Designing a minibinder against 6-carboxy-5,6,7,8-tetrahydropterin synthase

A binder at this site must fit two kinds of surface at once: a strand whose backbone offers hydrogen bonds, and a neighboring helix that mixes nonpolar, polar and charged side chains. The target is 6-carboxy-5,6,7,8-tetrahydropterin synthase from Alphaproteobacteria, and the binder is a 71-residue miniprotein. All structures and binding outcomes here are predictions, with no experimental affinity measurements behind them.

The target sequence is: MKITITQKIGFDSGHRIIGHETKCKYLHGHRYTAEFTFEAEELDPLGRIIDFGIIKEILNNWINTYWDHNVILANGDEKLANSIKLATNQKPYMLPFNPTAENMAVYLLNDVCPKLFSSYEVRCIKVRLYETPNCYSEATF

The starting binder is: SKSAEEFEFNFDPPQSPVEVYDLPNGIVLVGVSASPDVRFPFAVLDRDDPDFDELYEEALAEMEEYYRENQ

A model of the two together, with the target as the first chain:
Amino acid sequence: MKITITQKIGFDSGHRIIGHETKCKYLHGHRYTAEFTFEAEELDPLGRIIDFGIIKEILNNWINTYWDHNVILANGDEKLANSIKLATNQKPYMLPFNPTAENMAVYLLNDVCPKLFSSYEVRCIKVRLYETPNCYSEATF
Amino acid sequence: SKSAEEFEFNFDPPQSPVEVYDLPNGIVLVGVSASPDVRFPFAVLDRDDPDFDELYEEALAEMEEYYRENQ
């Protein structure tokens, strides 16, 4: 039997995509909702599962520290990143690829959650990231 | 310097159709003032670009059109 739980986290971030186009590149703002799905192999011998409060606290702490009310930029966009840091004293979060909803979902699933939950007996198996209420990207194992 | 709230995605109602933010190191943001949805673009310009003046006028025109179309 596979037991799953899902935690939703909302945050506001700006981002932009860099490429070869000759026109100005736009910085966009979104109200993201991320859904994190965890699997547990079984209940422990005492019938206990991991506390939802623990998952929520860990995820909220990371999101609030790094992405919420921040700008997410690709490596190579350092001039914009430095200008924002100087203007706001807030360092943009840098990714090794364009911060598309697809890449952000993959990053949360592949890079963030494994590190955050390495000492727990749960595994994040899916991240669904909404850029708008009706539009999402989903990364899954 | 300008505060992080200038990039918040729930701005108060706009006081003008287009806003310009002059950031350090020659970066200029040209954007539509807040709407309730706050999902509007900011054009990112660089004063070191030899075409800056032309790109600036284009960004202003694009953002004014965007504002008009989304009221």

The binder's third strand pairs with the target backbone at Lys25 and Leu27, while its first two strands meet the target helix that runs from Lys79 to Thr88. Each variant is made from, and compared with, the best design so far, called the reference. Mutations always refer to the binder.

The first variant is A4N/E8D/L29E/V44I. Binder Ala4 and Leu29 only graze the target, Glu8 rests on target His69, and Val44 packs against target Arg16, Leu27 and Leu80 while pairing with the backbone of Lys25. With these mutations, predicted affinity falls sharply. No reliable bound structure emerges. A carboxylate near target Leu80 or extra bulk at position 44 could be responsible, but their effects cannot be separated.

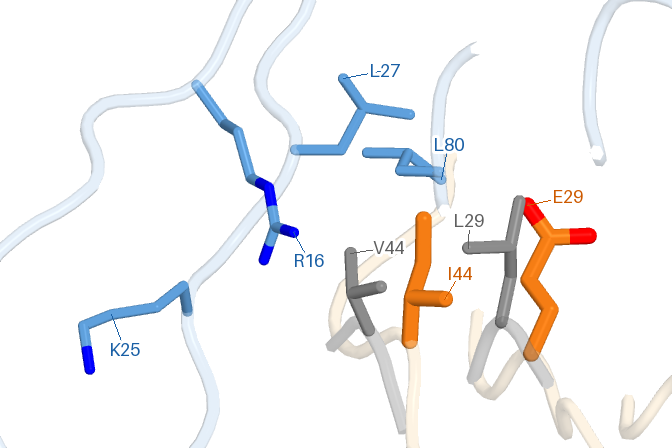
V44I and L29E, laid onto the reference pose near target Arg16, Lys25, Leu27 and Leu80, with old side chains gray, new ones orange and target residues blue. In every panel, a dashed line is a polar contact in that particular model; the text follows the consensus of the predictions, so the two can differ.

In F9W/L23N/I27V/P41A, binder Leu23 and Ile27 both start against target Ser83, with Ile27 also touching Lys79. Phe9 has no steady contact, and Pro41 brushes target Leu27 and His28. The variant's predicted grip is far looser than before, and its placement is uncertain. Reducing two nonpolar side chains that face the helix may contribute.

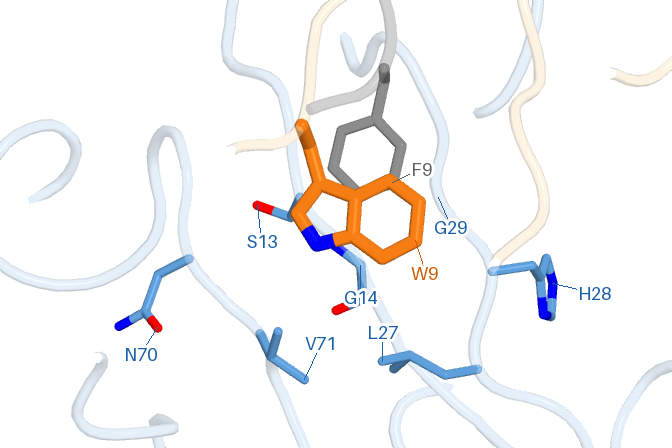
F9W near target Leu27, His28, Gly29 and Val71.

L23M changes only the leucine that lies against target Ser83. With it in place, the binder is predicted to underperform the reference by a wide margin, and no dependable pose is found. Methionine is nonpolar too, so the branched shape of leucine may matter, either for the contact or for the binder's own fold.

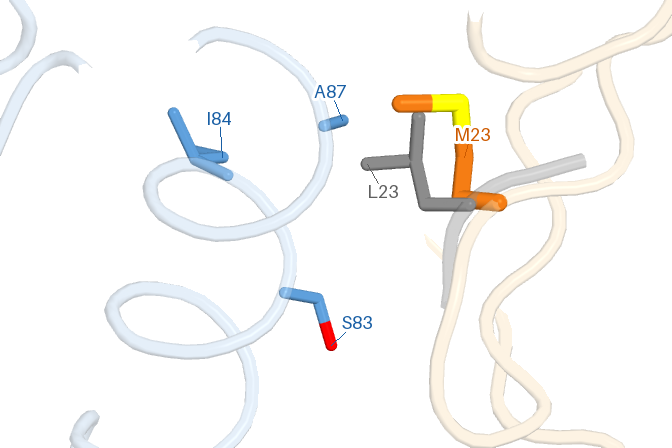
L23M, laid onto the reference pose beside target Ser83, Ile84 and Ala87.

K2Y/R39E/D48R/E62R replaces binder Lys2, which has no steady partner, and reverses three charges. Arg39 lies on target Gly29, Asp48 forms a salt bridge with target Lys79, and Glu62 hydrogen-bonds to target Tyr26. The set renders the binder much less potent in the prediction, with no settled binding mode. Arginine at 48 could repel Lys79, though that is only one possible cause.

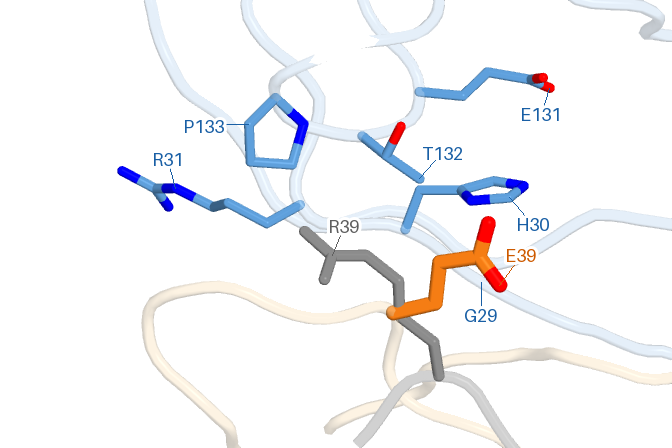
R39E near target Gly29, His30, Arg31 and Glu131.

E8Y/F40H/F42L/M63F alters binder Glu8, on target His69, and Met63, on target Tyr26. It also changes Phe40, which skims target residues 27 to 29, and Phe42, which pairs with the backbone of Leu27. Computed affinity falls. Leu42 keeps the pairing and Phe63 still meets Tyr26, but Tyr8 leaves His69 and the pose shifts. Binder Leu23 slides from target Ser83 to Ala87, and Pro24 loses its hold on Ser83 and Leu86. New contacts from binder Asn25 to Leu86 apparently do not compensate.

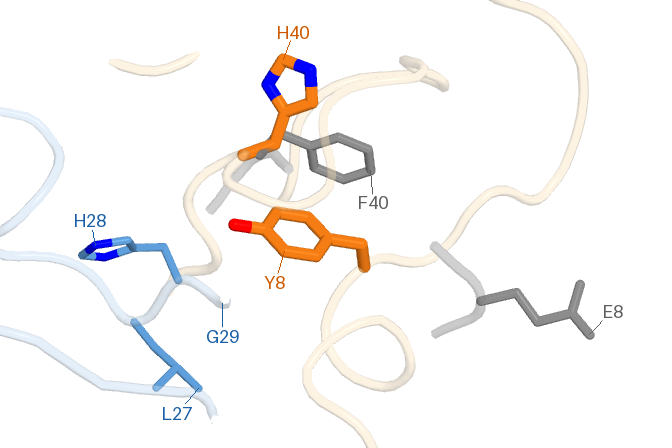
E8Y and F40H near target Leu27, His28 and Gly29, with the old binder laid onto the new pose.

I27V, now alone, removes one carbon from the side chain packed against target Lys79 and Ser83. This variant's modelled grip is looser than before. Valine touches the same two residues, but the pose shifts, suggesting that the exact fit here helps position the binder on the helix.

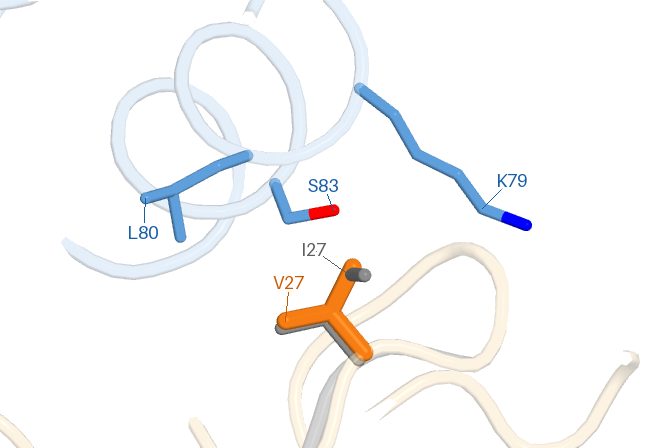
I27V beside target Lys79, Leu80 and Ser83.

F9K/L23V/I27L/V38L reshapes both binder side chains on target Ser83, Leu23 and Ile27. It also replaces Phe9, which lacks a steady partner, and Val38, which grazes target Gly29. The binder is predicted to fall far short of the reference and cannot be placed reliably. Three of the mutations preserve nonpolar character and one adds a charge, but none can be blamed from this variant alone.

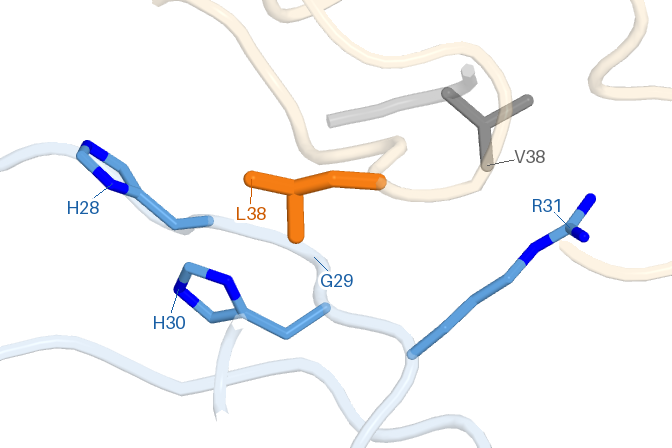
V38L, laid onto the reference pose near target His28, Gly29, His30 and Arg31.

I27T/P41A/F42A/D48S shrinks four binder residues: Ile27 on the helix, Pro41 and Phe42 along the target strand, and Asp48 in its salt bridge with target Lys79. These render the binder neither more nor less potent in the prediction, and the reference stays. Thr27 packs on target Ser83 and hydrogen-bonds to it, which may offset the lost salt bridge and the lost packing of binder Asp46 on Lys79. Ala42 still pairs with target Leu27, since that bond needs only the backbone.

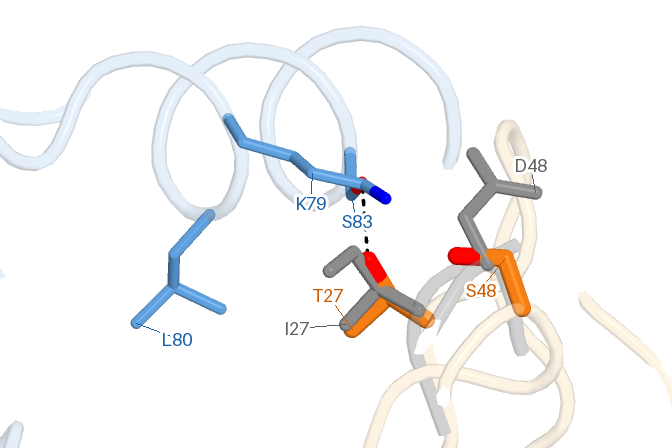
I27T and D48S beside target Lys79, Leu80 and Ser83.

I27E puts a carboxylate where isoleucine meets target Lys79 and Ser83. Predicted affinity drops steeply, leaving no trustworthy pose. A nearby lysine does not guarantee a useful salt bridge. Glutamate is long and costly to strip of water, and it may suit this close contact much less well than a compact, uncharged side chain.

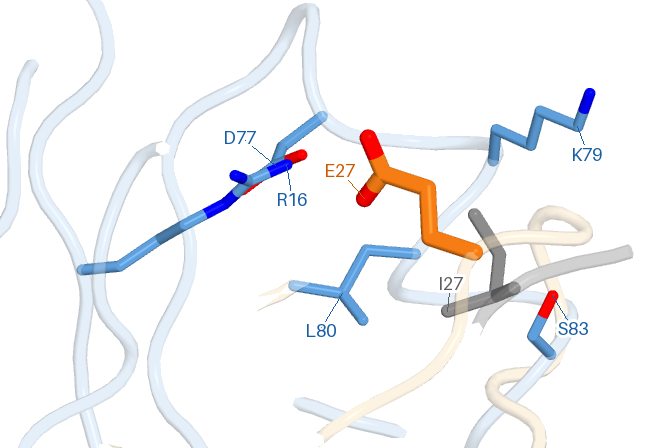
I27E, laid onto the reference pose near target Arg16, Asp77, Lys79 and Ser83.

S1V/K2M/P36Q/F42M changes three binder loop residues without steady contacts, along with Phe42, the backbone partner of target Leu27. The predicted grip is much looser, and the complex is poorly defined. Methionine should be able to make the same backbone bond, so the contacts do not explain this result.

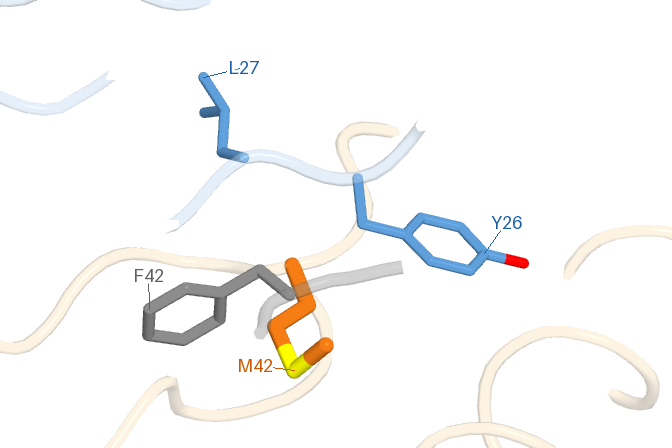
F42M beside target Tyr26 and Leu27.

F9K, taken alone, replaces a binder loop phenylalanine that has no steady contact in the reference. With lysine in place, the binder is expected to underperform badly, and it has no reliable pose. The ring may support the loop or make intermittent nonpolar contacts that a charged chain cannot. This mutation could by itself account for the result of F9K/L23V/I27L/V38L.

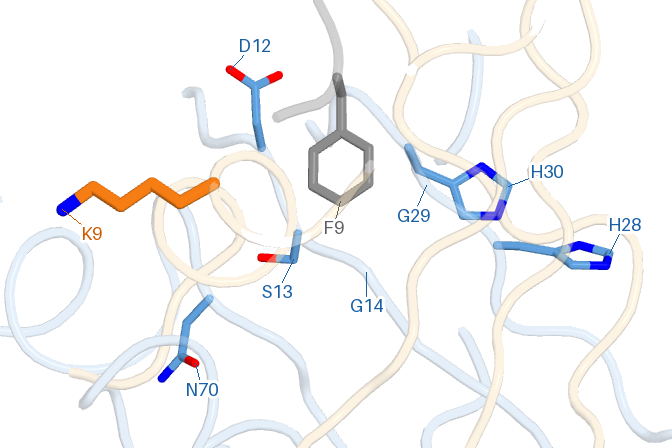
F9K, laid onto the reference pose near target Asp12, Ser13, His28 and Asn70.

I27A/A43Q/L45A/D46N affects binder Ile27 on the helix, Ala43 on target Tyr26, Leu45 with no steady partner, and Asp46, which forms a salt bridge with target Lys79. It renders the binder far less potent in the prediction, with no clear docking position. Trimming residue 27 and neutralizing residue 46 would both weaken the hold on Lys79, although neither is isolated here.

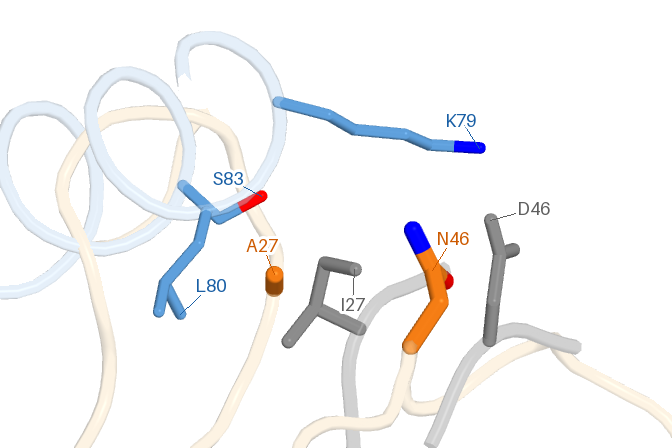
I27A and D46N, laid onto the reference pose beside target Lys79, Leu80 and Ser83.

N25H modifies a binder loop residue that lightly touches target Lys79, Ser83 and Leu86. Computed affinity falls a long way, and no convincing complex forms. Such faint contacts do not explain the loss. Asparagine readily adopts the backbone angles of tight turns, so it may be shaping the link between the binder's first two strands.

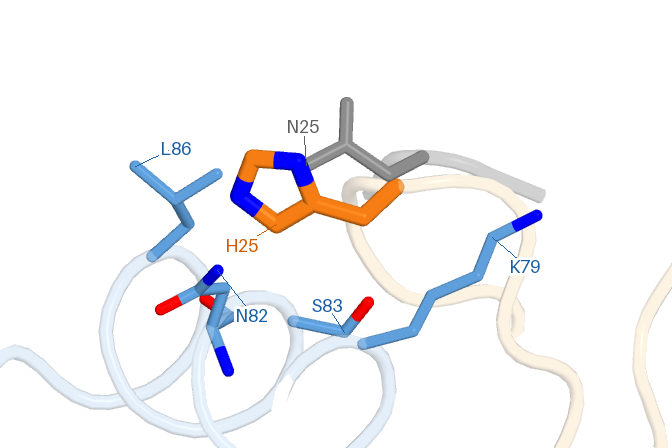
N25H, laid onto the reference pose near target Lys79, Asn82, Ser83 and Leu86.

P41R replaces a proline in the binder's third strand that makes only glancing contact with target Leu27 and His28. The variant's predicted grip is tighter than before, and it becomes the reference. Arg41 packs against target Tyr26 and His28, while binder Val38 and Arg39 gain contact with His30. Arginine's long chain and flat guanidinium group suit aromatic neighbors. Removing proline may also help the strand, but alanine here brought no net gain in combination, which points toward the new side chain's reach.

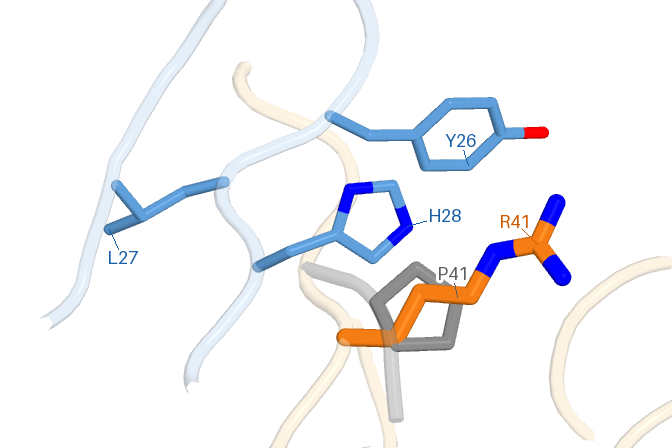
P41R beside target Tyr26, Leu27 and His28.

R39P is made on this new reference, where binder Arg39 pairs with the backbone of target Gly29, packs along Gly29 to Arg31 and forms a salt bridge with Asp12. It also sits close to the like charge of target Arg31. With proline in place, the binder is predicted to roughly match the reference, and the mutation is not kept. Pro39 still packs on Gly29 and His30, but the backbone bond and salt bridge disappear, as does the packing of binder Val38 on His28 and His30. Relief from charge repulsion and a stiffer backbone may balance these losses.

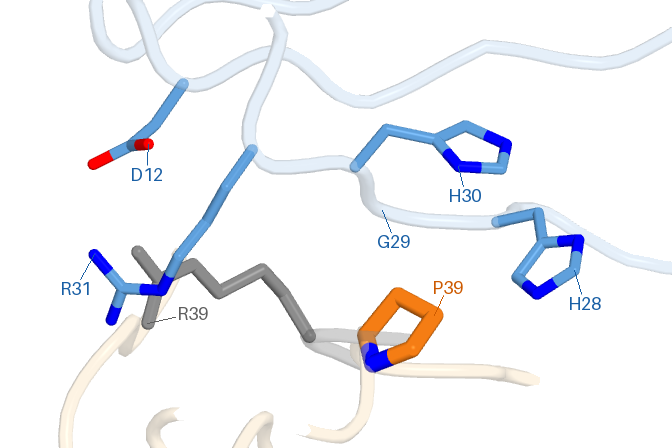
R39P near target Asp12, Gly29, His30 and Arg31.

K2E/V32L/F42L/L55E changes binder Lys2, Val32 and Leu55, none with a steady contact, and Phe42, which pairs with target Leu27. The set renders the binder more potent in the prediction, and all four mutations join Arg41 in the reference. Leu32 reaches target Tyr26, Leu42 adds packing on Leu27 to its backbone bond, and binder Phe7 gains contact with target Ala87. Neither glutamate finds a steady partner. The added nonpolar packing is a likely cause, but credit belongs to the group, especially as F42L also appeared in a variant predicted to be weaker.

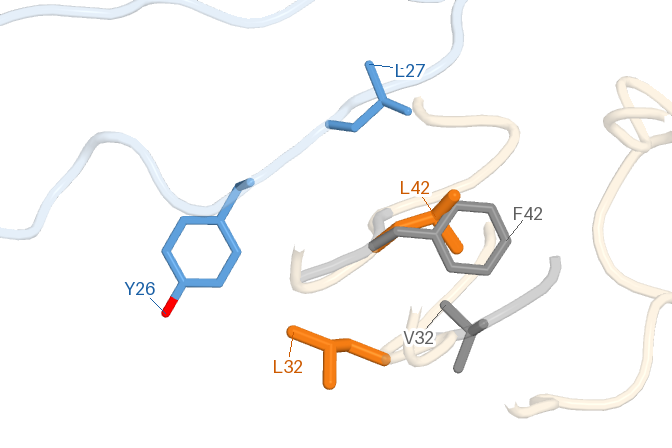
F42L and V32L beside target Tyr26 and Leu27.

E6I/L32P/R41H/A43F replaces binder Leu32 and Arg41, which both pack on target Tyr26, with Arg41 also on His28. Glu6 skims the end of the helix, and Ala43 grazes target Lys25 and Tyr26. Predicted affinity falls heavily, and the pose is no longer reliable. Proline could disrupt the second strand, histidine lacks arginine's reach, and phenylalanine could crowd Tyr26, so several explanations remain open.

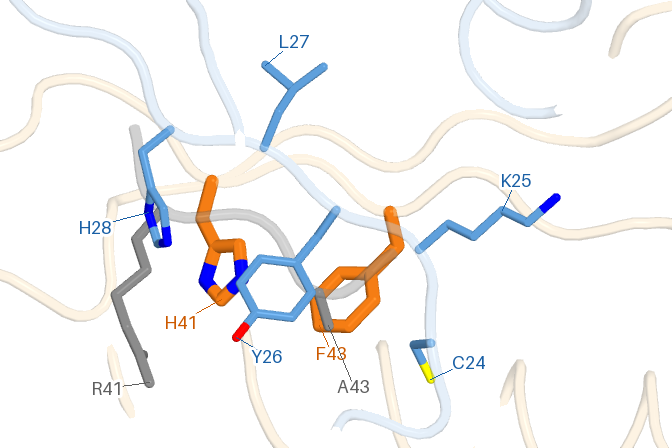
R41H and A43F near target Lys25, Tyr26, Leu27 and His28.

F9H/P24I/I27V/R39M acts across the interface. In the current reference, binder Phe9 packs among target Leu27, Val71 and Ile84. Pro24 lies on target Leu86 and Ala87, with its backbone hydrogen-bonded to Ser83, while Ile27 meets Lys79 and Ser83, and Arg39 pairs with Gly29. The modelled grip is far looser than before. His9 leaves the nonpolar cluster, Ile24 retains only Leu86, and binder Phe7 loses Ala87. Val27 keeps its partners, and Met39 keeps the backbone bond while packing more widely. The losses around positions 9 and 24 seem the likeliest cause, though I27V alone was also unfavorable in the starting design.

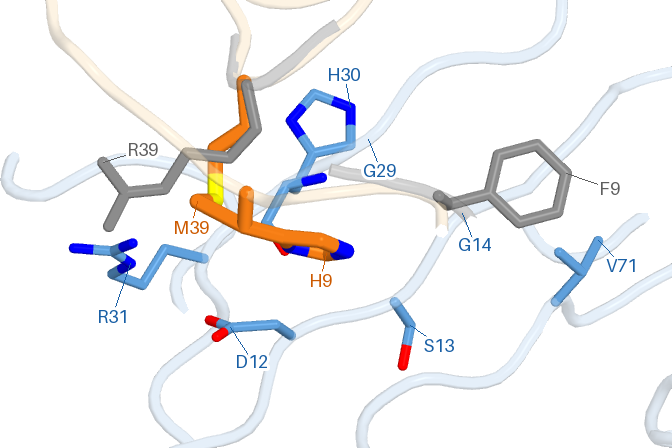
R39M and F9H near target Asp12, Gly29, His30, Arg31 and Val71.

P24I isolates the change to the proline seated on target Ser83, Leu86 and Ala87. The binder is predicted to underperform the reference severely, with no dependable pose. Proline's ring probably both fits the helix surface and holds the backbone in position for the hydrogen bond to Ser83.

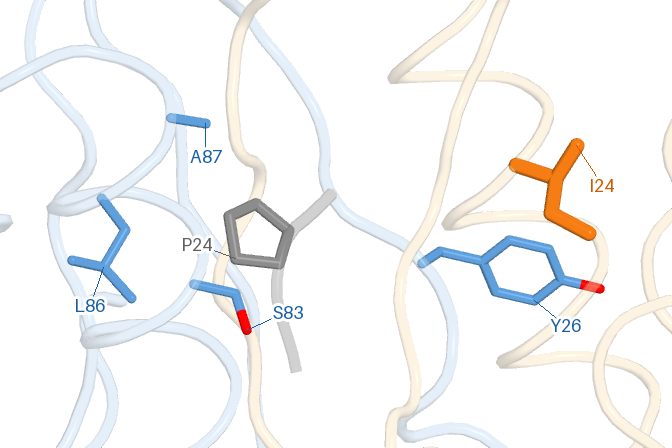
P24I, laid onto the reference pose near target Ser83, Leu86 and Ala87.

The best design overall carries K2E/V32L/P41R/F42L/L55E. It is predicted to bind far better than the starting design, with a confidently modelled interface.

Its sequence is: SESAEEFEFNFDPPQSPVEVYDLPNGIVLVGLSASPDVRFRLAVLDRDDPDFDEEYEEALAEMEEYYRENQ

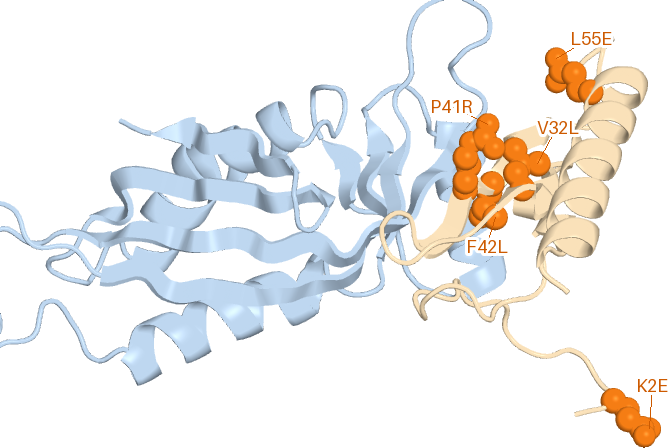
The final complex, with the target pale blue, the binder pale orange and side chains that differ from the start shown as orange spheres.

Against this target, the predictions favor a binder strand that pairs with the target backbone, here through binder positions 44, 42 and 39 to 40 meeting Lys25, Leu27 and Gly29. Along it they favor a long arginine at 41 against target Tyr26 and His28 and, as part of a group, leucines at 32 and 42 against Tyr26 and Leu27. Binder Phe9 supplies a nonpolar ring to target Leu27, Val71 and Ile84, while position 39 tolerates even proline.

At the target helix, the predictions favor keeping binder Leu23, Pro24 and Asn25, with a compact, uncharged side chain at 27. Isoleucine serves there, and threonine is tolerated in one combination. Binder Asp46 and Asp48 complement target Lys79, although the second salt bridge appears replaceable. The changes to avoid are lysine at 9, glutamate at 27, replacement of the proline at 24, and even mild-looking mutations such as L23M, N25H and I27V, each of which lowers predicted binding on its own.